Fitting an antibody to a Deinococcus excisionase family protein

How does an antibody grip a surface crowded with arginine and lysine? These long side chains end in positive charges that welcome carboxylates and carbonyl oxygens, while their stems offer nonpolar surface. Such is the site on our target, an excisionase family DNA binding protein from Deinococcus yavapaiensis KR-236. All structures and binding effects here are computed rather than measured, and may be mistaken.

Target: MSDGVPNVLSLSVTADVLGVSYETLRGQADRGHVACVQFTPRGKRWVRREEVERLARMLHVIPDFSHAL

Starting antibody Fv: VH: QVQLQQWGAGLLKPSETLSLTCAVYGGSFSGYYWSWIRQPPGKGLEWIGEINHSGKTSYNPSLKSRVTISVDTSKNQFSLKLSSVTAADTAVYYCARFKYGDYDVYSANWGQGTLVTVSS VL: DVVMTQSPLSLPVTPGEPASISCRSSQSVVDSFGINYLDWYLQKPGQSPQLLIYLASNRASGVPDRFSGSGSGTDFTLKISRVEAEDVGVYYCMQRLSDTITFGQGTKVEIK

Predicted complex (target, then binder):
């Protein structure tokens, strides 16, 4: 069953889903507190959907995945 | 505003080890690639290598056997060692910071440069 | 390694005239998302390199709009619509897609 949400989200979209600022989420990713995937050596960082859900639980927020559609 | 300041010995004899340090002021150390680039007098730019905050390195294959880049996150510093220098290693050496590809507004910050001369 | 080839290597210019610099890569510098990891730097005399254009076409902060970048894949161009005296120096293209970062040879722009 697919709800149309991609398996990986950008940091920007992840921030929107979690209701936090991009700068805050980026800072956490820079410090290693967000598990990220890169498909090229210096490329864009992506967040797997399960990590977004983990962050939502840690932050005690209901993730709004409509931002990912 | 991010500033990179670099220092180290500027005059070496052949076979010595070049050692330079770069300190980061006014910005985050983690989440970036930290690089060393050199420029022989009157010539172009050559990438030496890079390190991220976790200590993962990548080196220019032409220099890899002689290069060590390391990081000291407690001091917001990273360093270059280049062993067994010759006159061909005479250059201005720059440290630089490069962002990941996910930043909306990209920037690159360079140190002031250090001339290293290898005498004959 | 990805070889970056610039032309011309020397570019004497008259102030007020346009200038164009070509950069070609031996391999594609575009990722699967269509992003071109090609930057342009200017090194003014006696200074460190400064970023002009990132990801082929985006001007860095504070860079005047007379500078523009274009191209995709392996062929890239930097244009200066009207050269000013402060634009003299050496221009480098740089790719950062591959494991090894590589620069073009440089294009020296000077007032004739």
């Amino acid at each position: 069953m697919s709800d149309g949400v991609p398996n990986v989200l950008s940091l920007s979209v992840t921030a929107d889903v979690l209701g936090v600022s991009y700068e805050t989420l980026r800072g956490q990713a820079d410090r290693g507190h967000v598990a990220c995937v890169q498909f090229t050596p210096r490329g864009k960082r992506w967040v797997r959907r399960e990590e977004v859900e983990r962050l939502a639980r840690m932050l005690h927020v209901i993730p709004d995945f409509s931002h990912a559609l | 505003q991010v500033q990179l300041q670099q220092w180290g010995a500027g005059l070496l004899k052949p076979s010595e080890t070049l050692s330079l340090t770069c300190a980061v002021y006014g910005g985050s150390f983690s989440g970036y690639y930290w690089s060393w680039i050199r420029q022989p007098p009157g010539k172009g730019l050559e990438w030496i290598g890079e390190i991220n905050h976790s200590g993962k390195t990548s080196y220019n294959p032409s220099l890899k056997s002689r290069v060590t880049i390391s990081v000291d996150t407690s001091k917001n510093q990273f360093s270059l060692k280049l062993s067994s220098v010759t006159a061909a290693d005479t250059a201005v050496y720059y440290c630089a910071r490069f962002k990941y590809g996910d930043y909306d507004v990209y920037s690159a910050n360079w140190g002031q440069g250090t001339l290293v001369t290898v005498s004959s | 390694d990805v070889v970056m080839t610039q032309s011309p290597l020397s570019l004497p210019v008259t102030p007020g005239e346009p200038a164009s610099i070509s950069c070609r890569s031996s391999q594609s510098v575009v990722d699967s998302f269509g992003i071109n990891y090609l930057d342009w730097y200017l090194q003014k005399p006696g200074q460190s390199p400064q970023l002009l254009i990132y990801l082929a076409s985006n001007r860095a902060s504070g860079v005047p709009d007379r500078f523009s970048g274009s191209g995709s894949g392996t062929d890239f161009t930097l244009k200066i619509s009207r050269v000013e005296a402060e634009d003299v120096g050496v221009y480098y293209c740089m790719q950062r897609l591959s494991d090894t970062i590589t620069f073009g040879q440089g294009t020296k722009v000077e007032i004739k």

H: and L: mark the antibody's heavy and light chains, and residues without a prefix belong to the target. Numbering runs sequentially along each chain.

Initially, the target loop around R42 is held from several sides. H:E50 forms a salt bridge with R42, H:Y33 and L:I101 lie against it, and L:R96, L:S98 and L:D99 make backbone hydrogen bonds to it. Nearby, H:D102 pairs with R45. Each variant is built on, and compared with, the best design so far, called the incumbent.

Q: What is the predicted effect on binding of H to A at position H:53 with G to L at H:101?

A: Negative. In the incumbent, H:H53 grazes D30, and H:G101 in CDR-H3 shares a backbone hydrogen bond with R42. The variant has no reliable pose, so neither mutation can be singled out.

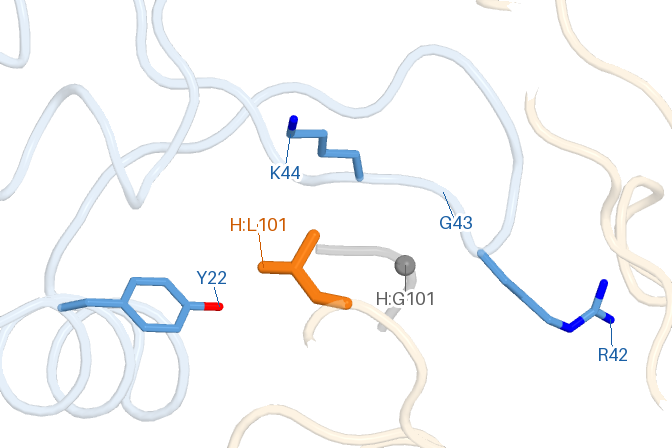
G to L at H:101, overlaid on the earlier pose near Y22 and R42 to K44, with the old side chain gray, the new one orange and target residues blue. Only one of the repeated predictions is pictured each time, with dashes for its possible hydrogen bonds; the text goes by what most predictions agree on, which may be fewer bonds.

Q: Could S to T at position H:30, D to N at H:104 and Y to I at L:37 boost binding?

A: No, they likely reduce it. H:S30 and H:D104 only brush D30 and Y22, respectively, whereas L:Y37 in CDR-L1 rests on G43. Losing that ring might matter, but the new complex is too uncertain to tell.

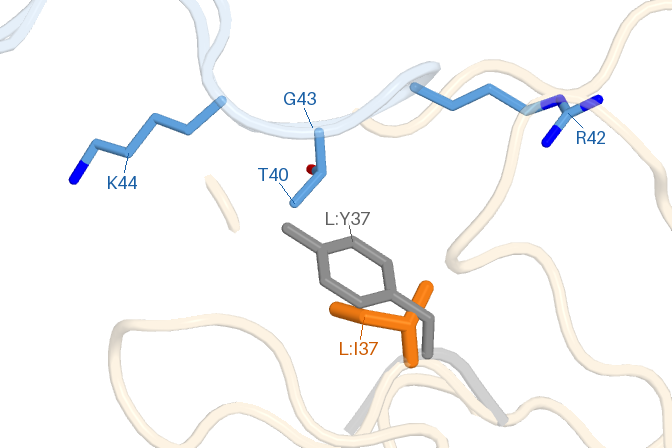
Y to I at L:37, overlaid on the earlier pose beside T40 and R42 to K44.

Q: Does S to R at position H:30 with Y to H at L:37 compromise recognition?

A: Yes, predicted recognition suffers, and no dependable pose emerges. Arginine brings positive charge toward an already basic site, and histidine offers G43 a smaller ring. Either could contribute.

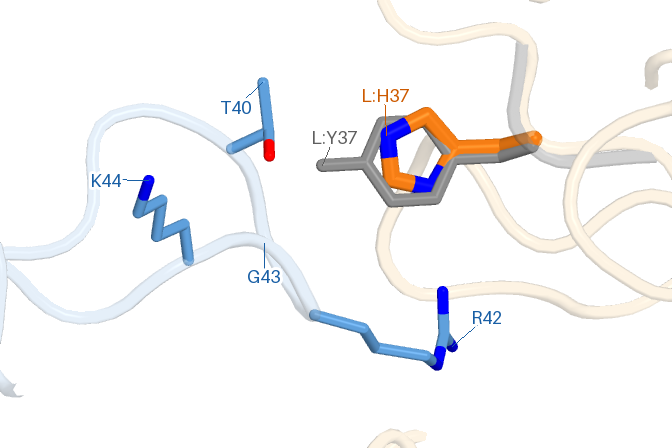
Y to H at L:37, overlaid on the earlier pose beside T40 and R42 to K44.

Q: Does the variant with Y to M at position H:100 and G to L at H:101 gain or lose affinity?

A: It is predicted to lose affinity. The mutations remove the ring that lies against R45 and enlarge the residue bonded to the R42 backbone. Without a trustworthy pose, their effects cannot be separated.

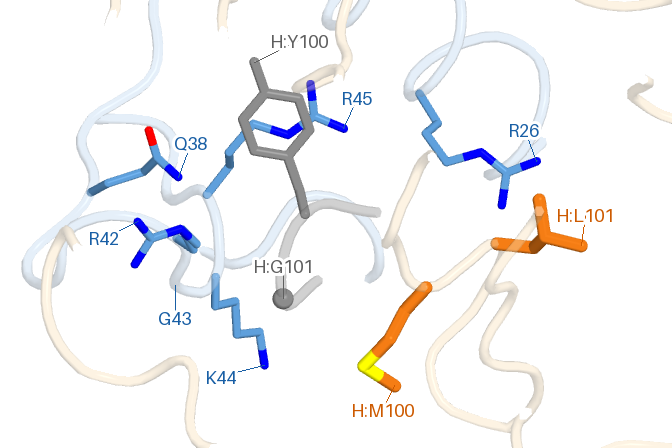
Y to M at H:100 and G to L at H:101, overlaid on the earlier pose near R26, Q38 and R42 to R45.

Q: How should D to F at position H:104 with D to H at L:31 affect binding?

A: Negatively. H:D104 skims Y22 and L:D31 skims T40, which explains little, and the variant's placement is uncertain. Removing two negative charges may weaken attraction to this basic surface.

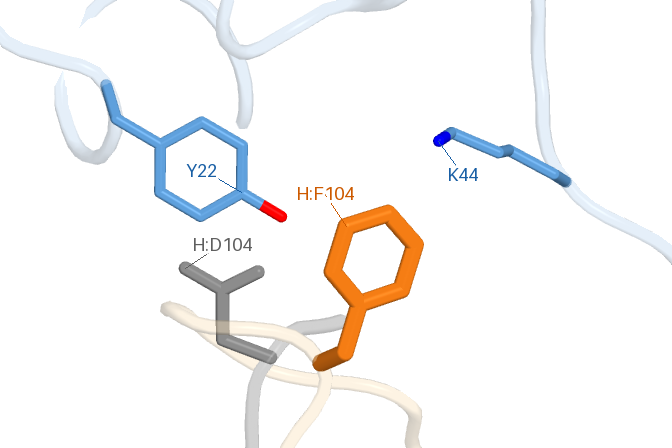
D to F at H:104, overlaid on the earlier pose near Y22 and K44.

Q: Might Y to D at position H:103, L to P at L:97 and D to T at L:99 strengthen binding?

A: Yes, predicted binding rises greatly, and this variant becomes the incumbent. H:Y103 lay against R26. The aspartate instead forms a salt bridge with K44, hydrogen bonds to S10 and the S12 backbone, and nestles against S12 and Y22. A small carboxylate plausibly suits this cluster of hydrogen bond donors.

In CDR-L3, L:P97 keeps the contact with T40, and L:T99 keeps the backbone bond to R42. K44 leaves H:D102 but gains packing from L:I35 and a bond from L:Y37 to its backbone. H:D103 shows the clearest change, though the three mutations share the credit.

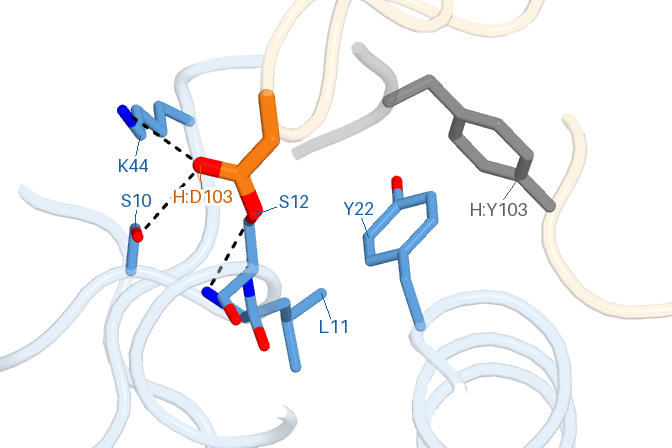
Y to D at H:103 near S10 to S12, Y22 and K44, with the old binder overlaid on the new pose.

Q: Is recognition compromised by D to G at position L:31, P to D at L:97 and S to A at L:98?

A: Yes, severely, in the prediction. L:D31 scarcely reaches T40, L:P97 sits against it, and L:S98 bonds to R42 through its backbone. Alanine retains those backbone atoms, but replacing proline could loosen the loop that positions them. With no credible pose, this remains conjecture.

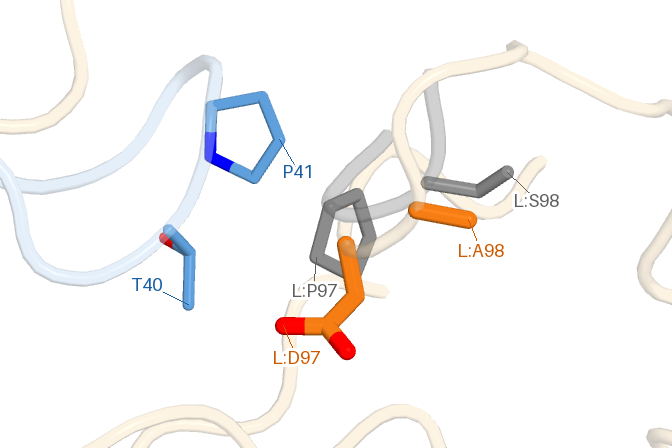
S to A at L:98 and P to D at L:97, near T40 and P41.

Q: Tell me whether S to Y at position H:30 with N to D at H:52 raises or lowers affinity.

A: Predicted affinity rises, and both mutations join the incumbent. Where serine only grazed D30 and R31, H:Y30 lies against R31, and aromatic rings generally make good partners for arginine. Position H:52 has no lasting target contact before or after, though its new charge may help from a distance. H:D104 also gains a salt bridge with R26, plus packing and a hydrogen bond with Y22. Which mutation drives this is unresolved.

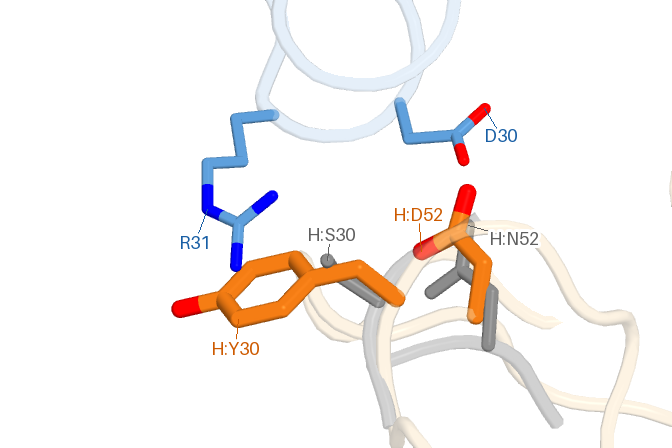
S to Y at H:30 and N to D at H:52, near D30 and R31.

Q: What is the expected effect of Y to H at position L:37 alone?

A: Strongly negative. Tyrosine covers G43 and hydrogen bonds to the K44 backbone, while the shorter histidine only brushes T40 and G43. CDR-H3 rearranges too: H:Y100 moves from R45 to R42, H:D103 loses its bond to S12, and H:D104 loses its bond to Y22. H:K99 gains a salt bridge with D30 but approaches the like-charged R45. Tyrosine's reach seems to steady the wider interface.

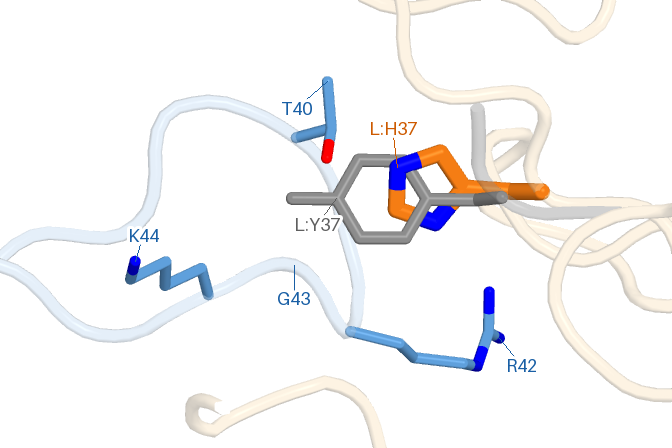
Y to H at L:37, beside T40 and R42 to K44.

Q: Could H to F at position H:53, I to V at L:35 and R to N at L:96 improve binding?

A: No, they likely reduce it sharply. H:F53 gives up histidine's faint contact with D30 and R31, and L:V35, one carbon smaller, no longer holds K44. L:N96 preserves the backbone bond to R42. H:K99 and H:Y100 shift as in the previous variant, while the H:D103 bond to S12 and the H:D104 salt bridge with R26 disappear. Weaker support for K44 is a possible common cause.

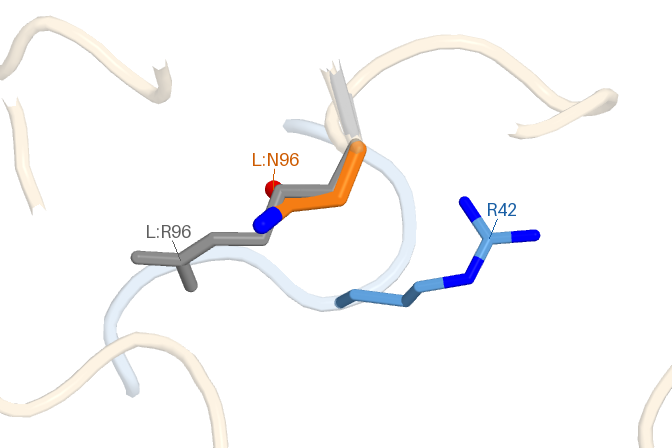
R to N at L:96, beside R42.

Q: Does Y to L at position H:100 impair recognition?

A: Yes, modelled recognition declines. Both residues lie against R45, so the contacts alone do not explain it. A flat aromatic face may suit arginine better than a branched aliphatic group does.

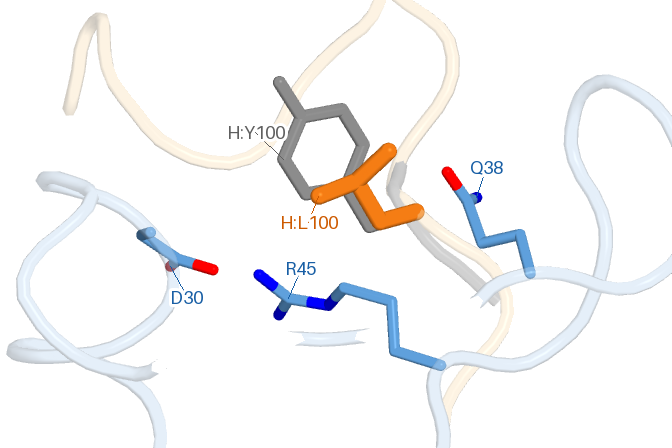
Y to L at H:100, near D30, Q38 and R45.

Q: Does affinity rise or fall with Y to K at position H:33 and P to D at L:97?

A: It is predicted to fall steeply, and the pose becomes unreliable. H:Y33 hydrogen bonds to Q38 and flanks R42, where lysine could be repelled. The proline against T40 is also gone, so the cause is ambiguous.

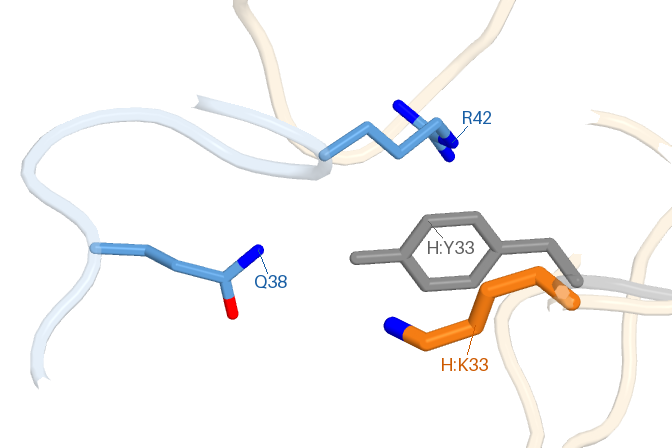
Y to K at H:33, overlaid on the earlier pose near Q38 and R42.

Q: What is the computed effect of G to L at position H:101 alone?

A: Positive. This variant becomes the incumbent. Glycine by now only skims G43, K44 and R45. Leucine fits against G43 and K44, apparently filling spare room, and its backbone hydrogen bonds to that of R45. H:H53 also settles against R31, and H:D103 bonds to the L11 backbone.

The same mutation appeared in two losing variants, but with other mutations alongside and in a design where glycine bonded to R42. Either difference could explain the reversal.

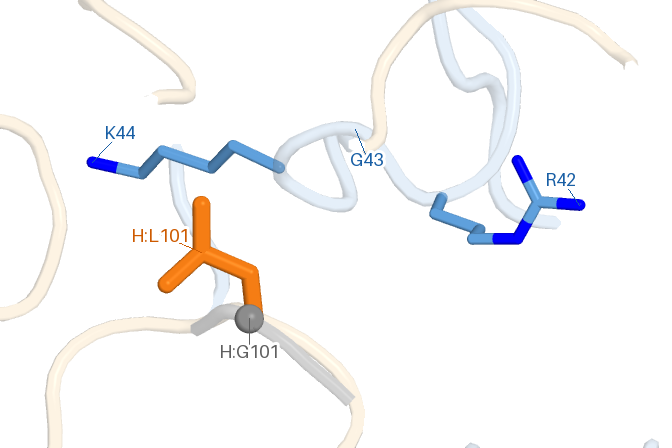
G to L at H:101, beside R42, G43 and K44.

Q: Could Y to W at position H:100, L to W at H:101 and T to H at L:99 boost binding?

A: No, they likely weaken it greatly. H:Y100 already fits against D30 and R45, and H:L101 against G43 and K44, so adjacent tryptophans may be too bulky. No convincing pose shows whether they do fit, or whether the L:99 backbone bond to R42 survives.

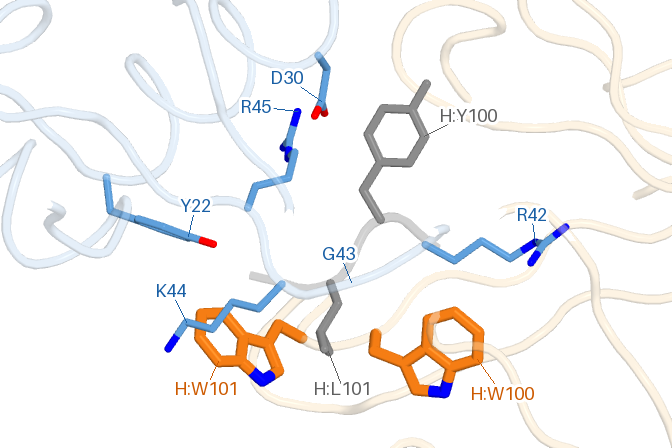
Y to W at H:100 and L to W at H:101, overlaid on the earlier pose near Y22, D30 and R42 to R45.

Q: Does G to F at position H:31 compromise recognition?

A: Yes, predicted recognition drops sharply. Glycine hardly meets D30, while phenylalanine presses on R26, G27 and D30. Yet H:Y30 and H:H53 both lose R31, and H:Y100 loses D30. The ring seems to make its own contacts by displacing its neighbours'.

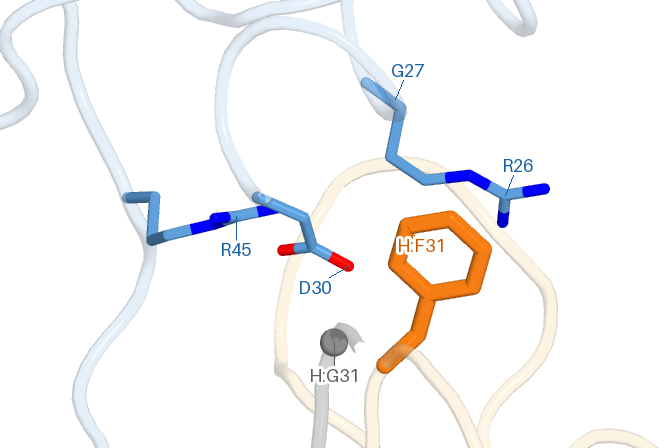
G to F at H:31, near R26, G27, D30 and R45.

Q: Tell me whether the variant with D to R at position H:102 and P to S at L:97 gains or loses affinity.

A: It loses a great deal of predicted affinity and has no settled pose. H:D102 touches L11 and pairs with R45, although it lies near the like-charged D30. Arginine might suit D30 but would probably repel R45. The loss of proline beside T40 may also contribute.

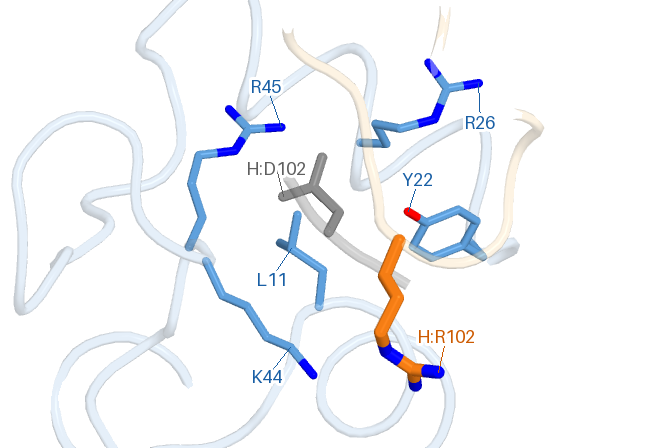
D to R at H:102, overlaid on the earlier pose near L11, Y22, R26, K44 and R45.

Q: What is the predicted effect of G to Y at position H:31, L to W at H:101 and P to N at L:97?

A: Strongly negative. Unlike glycine, H:Y31 lies against D30 and bonds to its backbone, but the same neighbouring contacts vanish as with phenylalanine. H:W101 keeps K44 while losing G43 and the backbone bond to R45. L:N97 still meets T40. New contacts from H:D102 to Y22 and R45, and from H:D103 to K44, do not compensate. Crowding is a plausible cause.

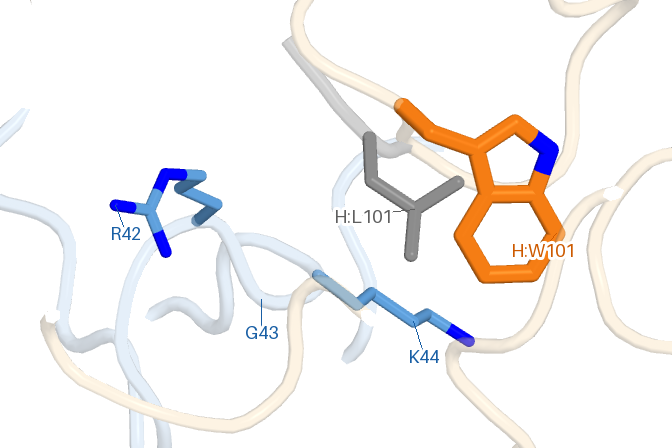
L to W at H:101, beside R42, G43 and K44.

The best design overall carries H:Y30, H:D52, H:L101, H:D103, L:P97 and L:T99. It is predicted to bind far better than the starting antibody, with a confidently modelled interface.

Final design: VH: QVQLQQWGAGLLKPSETLSLTCAVYGGSFYGYYWSWIRQPPGKGLEWIGEIDHSGKTSYNPSLKSRVTISVDTSKNQFSLKLSSVTAADTAVYYCARFKYLDDDVYSANWGQGTLVTVSS VL: DVVMTQSPLSLPVTPGEPASISCRSSQSVVDSFGINYLDWYLQKPGQSPQLLIYLASNRASGVPDRFSGSGSGTDFTLKISRVEAEDVGVYYCMQRPSTTITFGQGTKVEIK

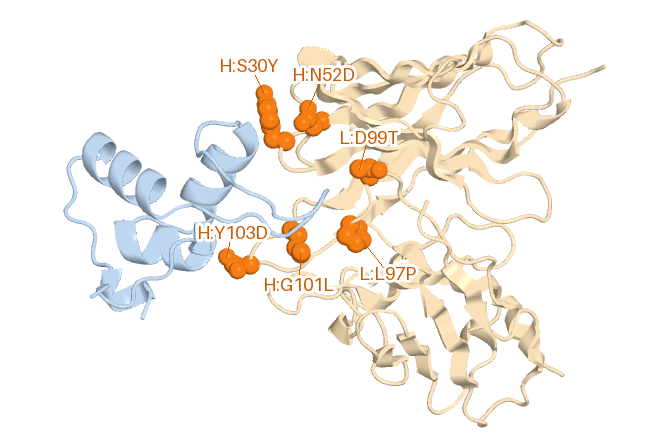
The final complex, with the target pale blue, the binder pale orange and side chains that differ from the start as orange spheres.

What does this target want? The predictions favor carboxylates placed to meet its positive charges: H:E50 with R42, H:D102 with R45, H:D103 with K44 and H:D104 with R26. They favor tyrosines alongside arginines, with H:Y30 at R31, H:Y33 at R42 and H:Y100 at R45.

The target's central loop is best served by tyrosine at L:37, which reaches the K44 backbone, and by medium nonpolar side chains at H:101 and L:35. CDR-L3 holds R42 largely through its backbone, with L:P97 against T40, while L:F33 covers V8, F39 and W46.

The predictions argue most directly against a large ring at H:31, histidine at L:37 and leucine at H:100. Tryptophan at H:101, positive charge at H:33 or H:102, and polar replacements for L:P97 also look unfavorable, though they appear only in combinations. Throughout, judge each new contact against those it displaces.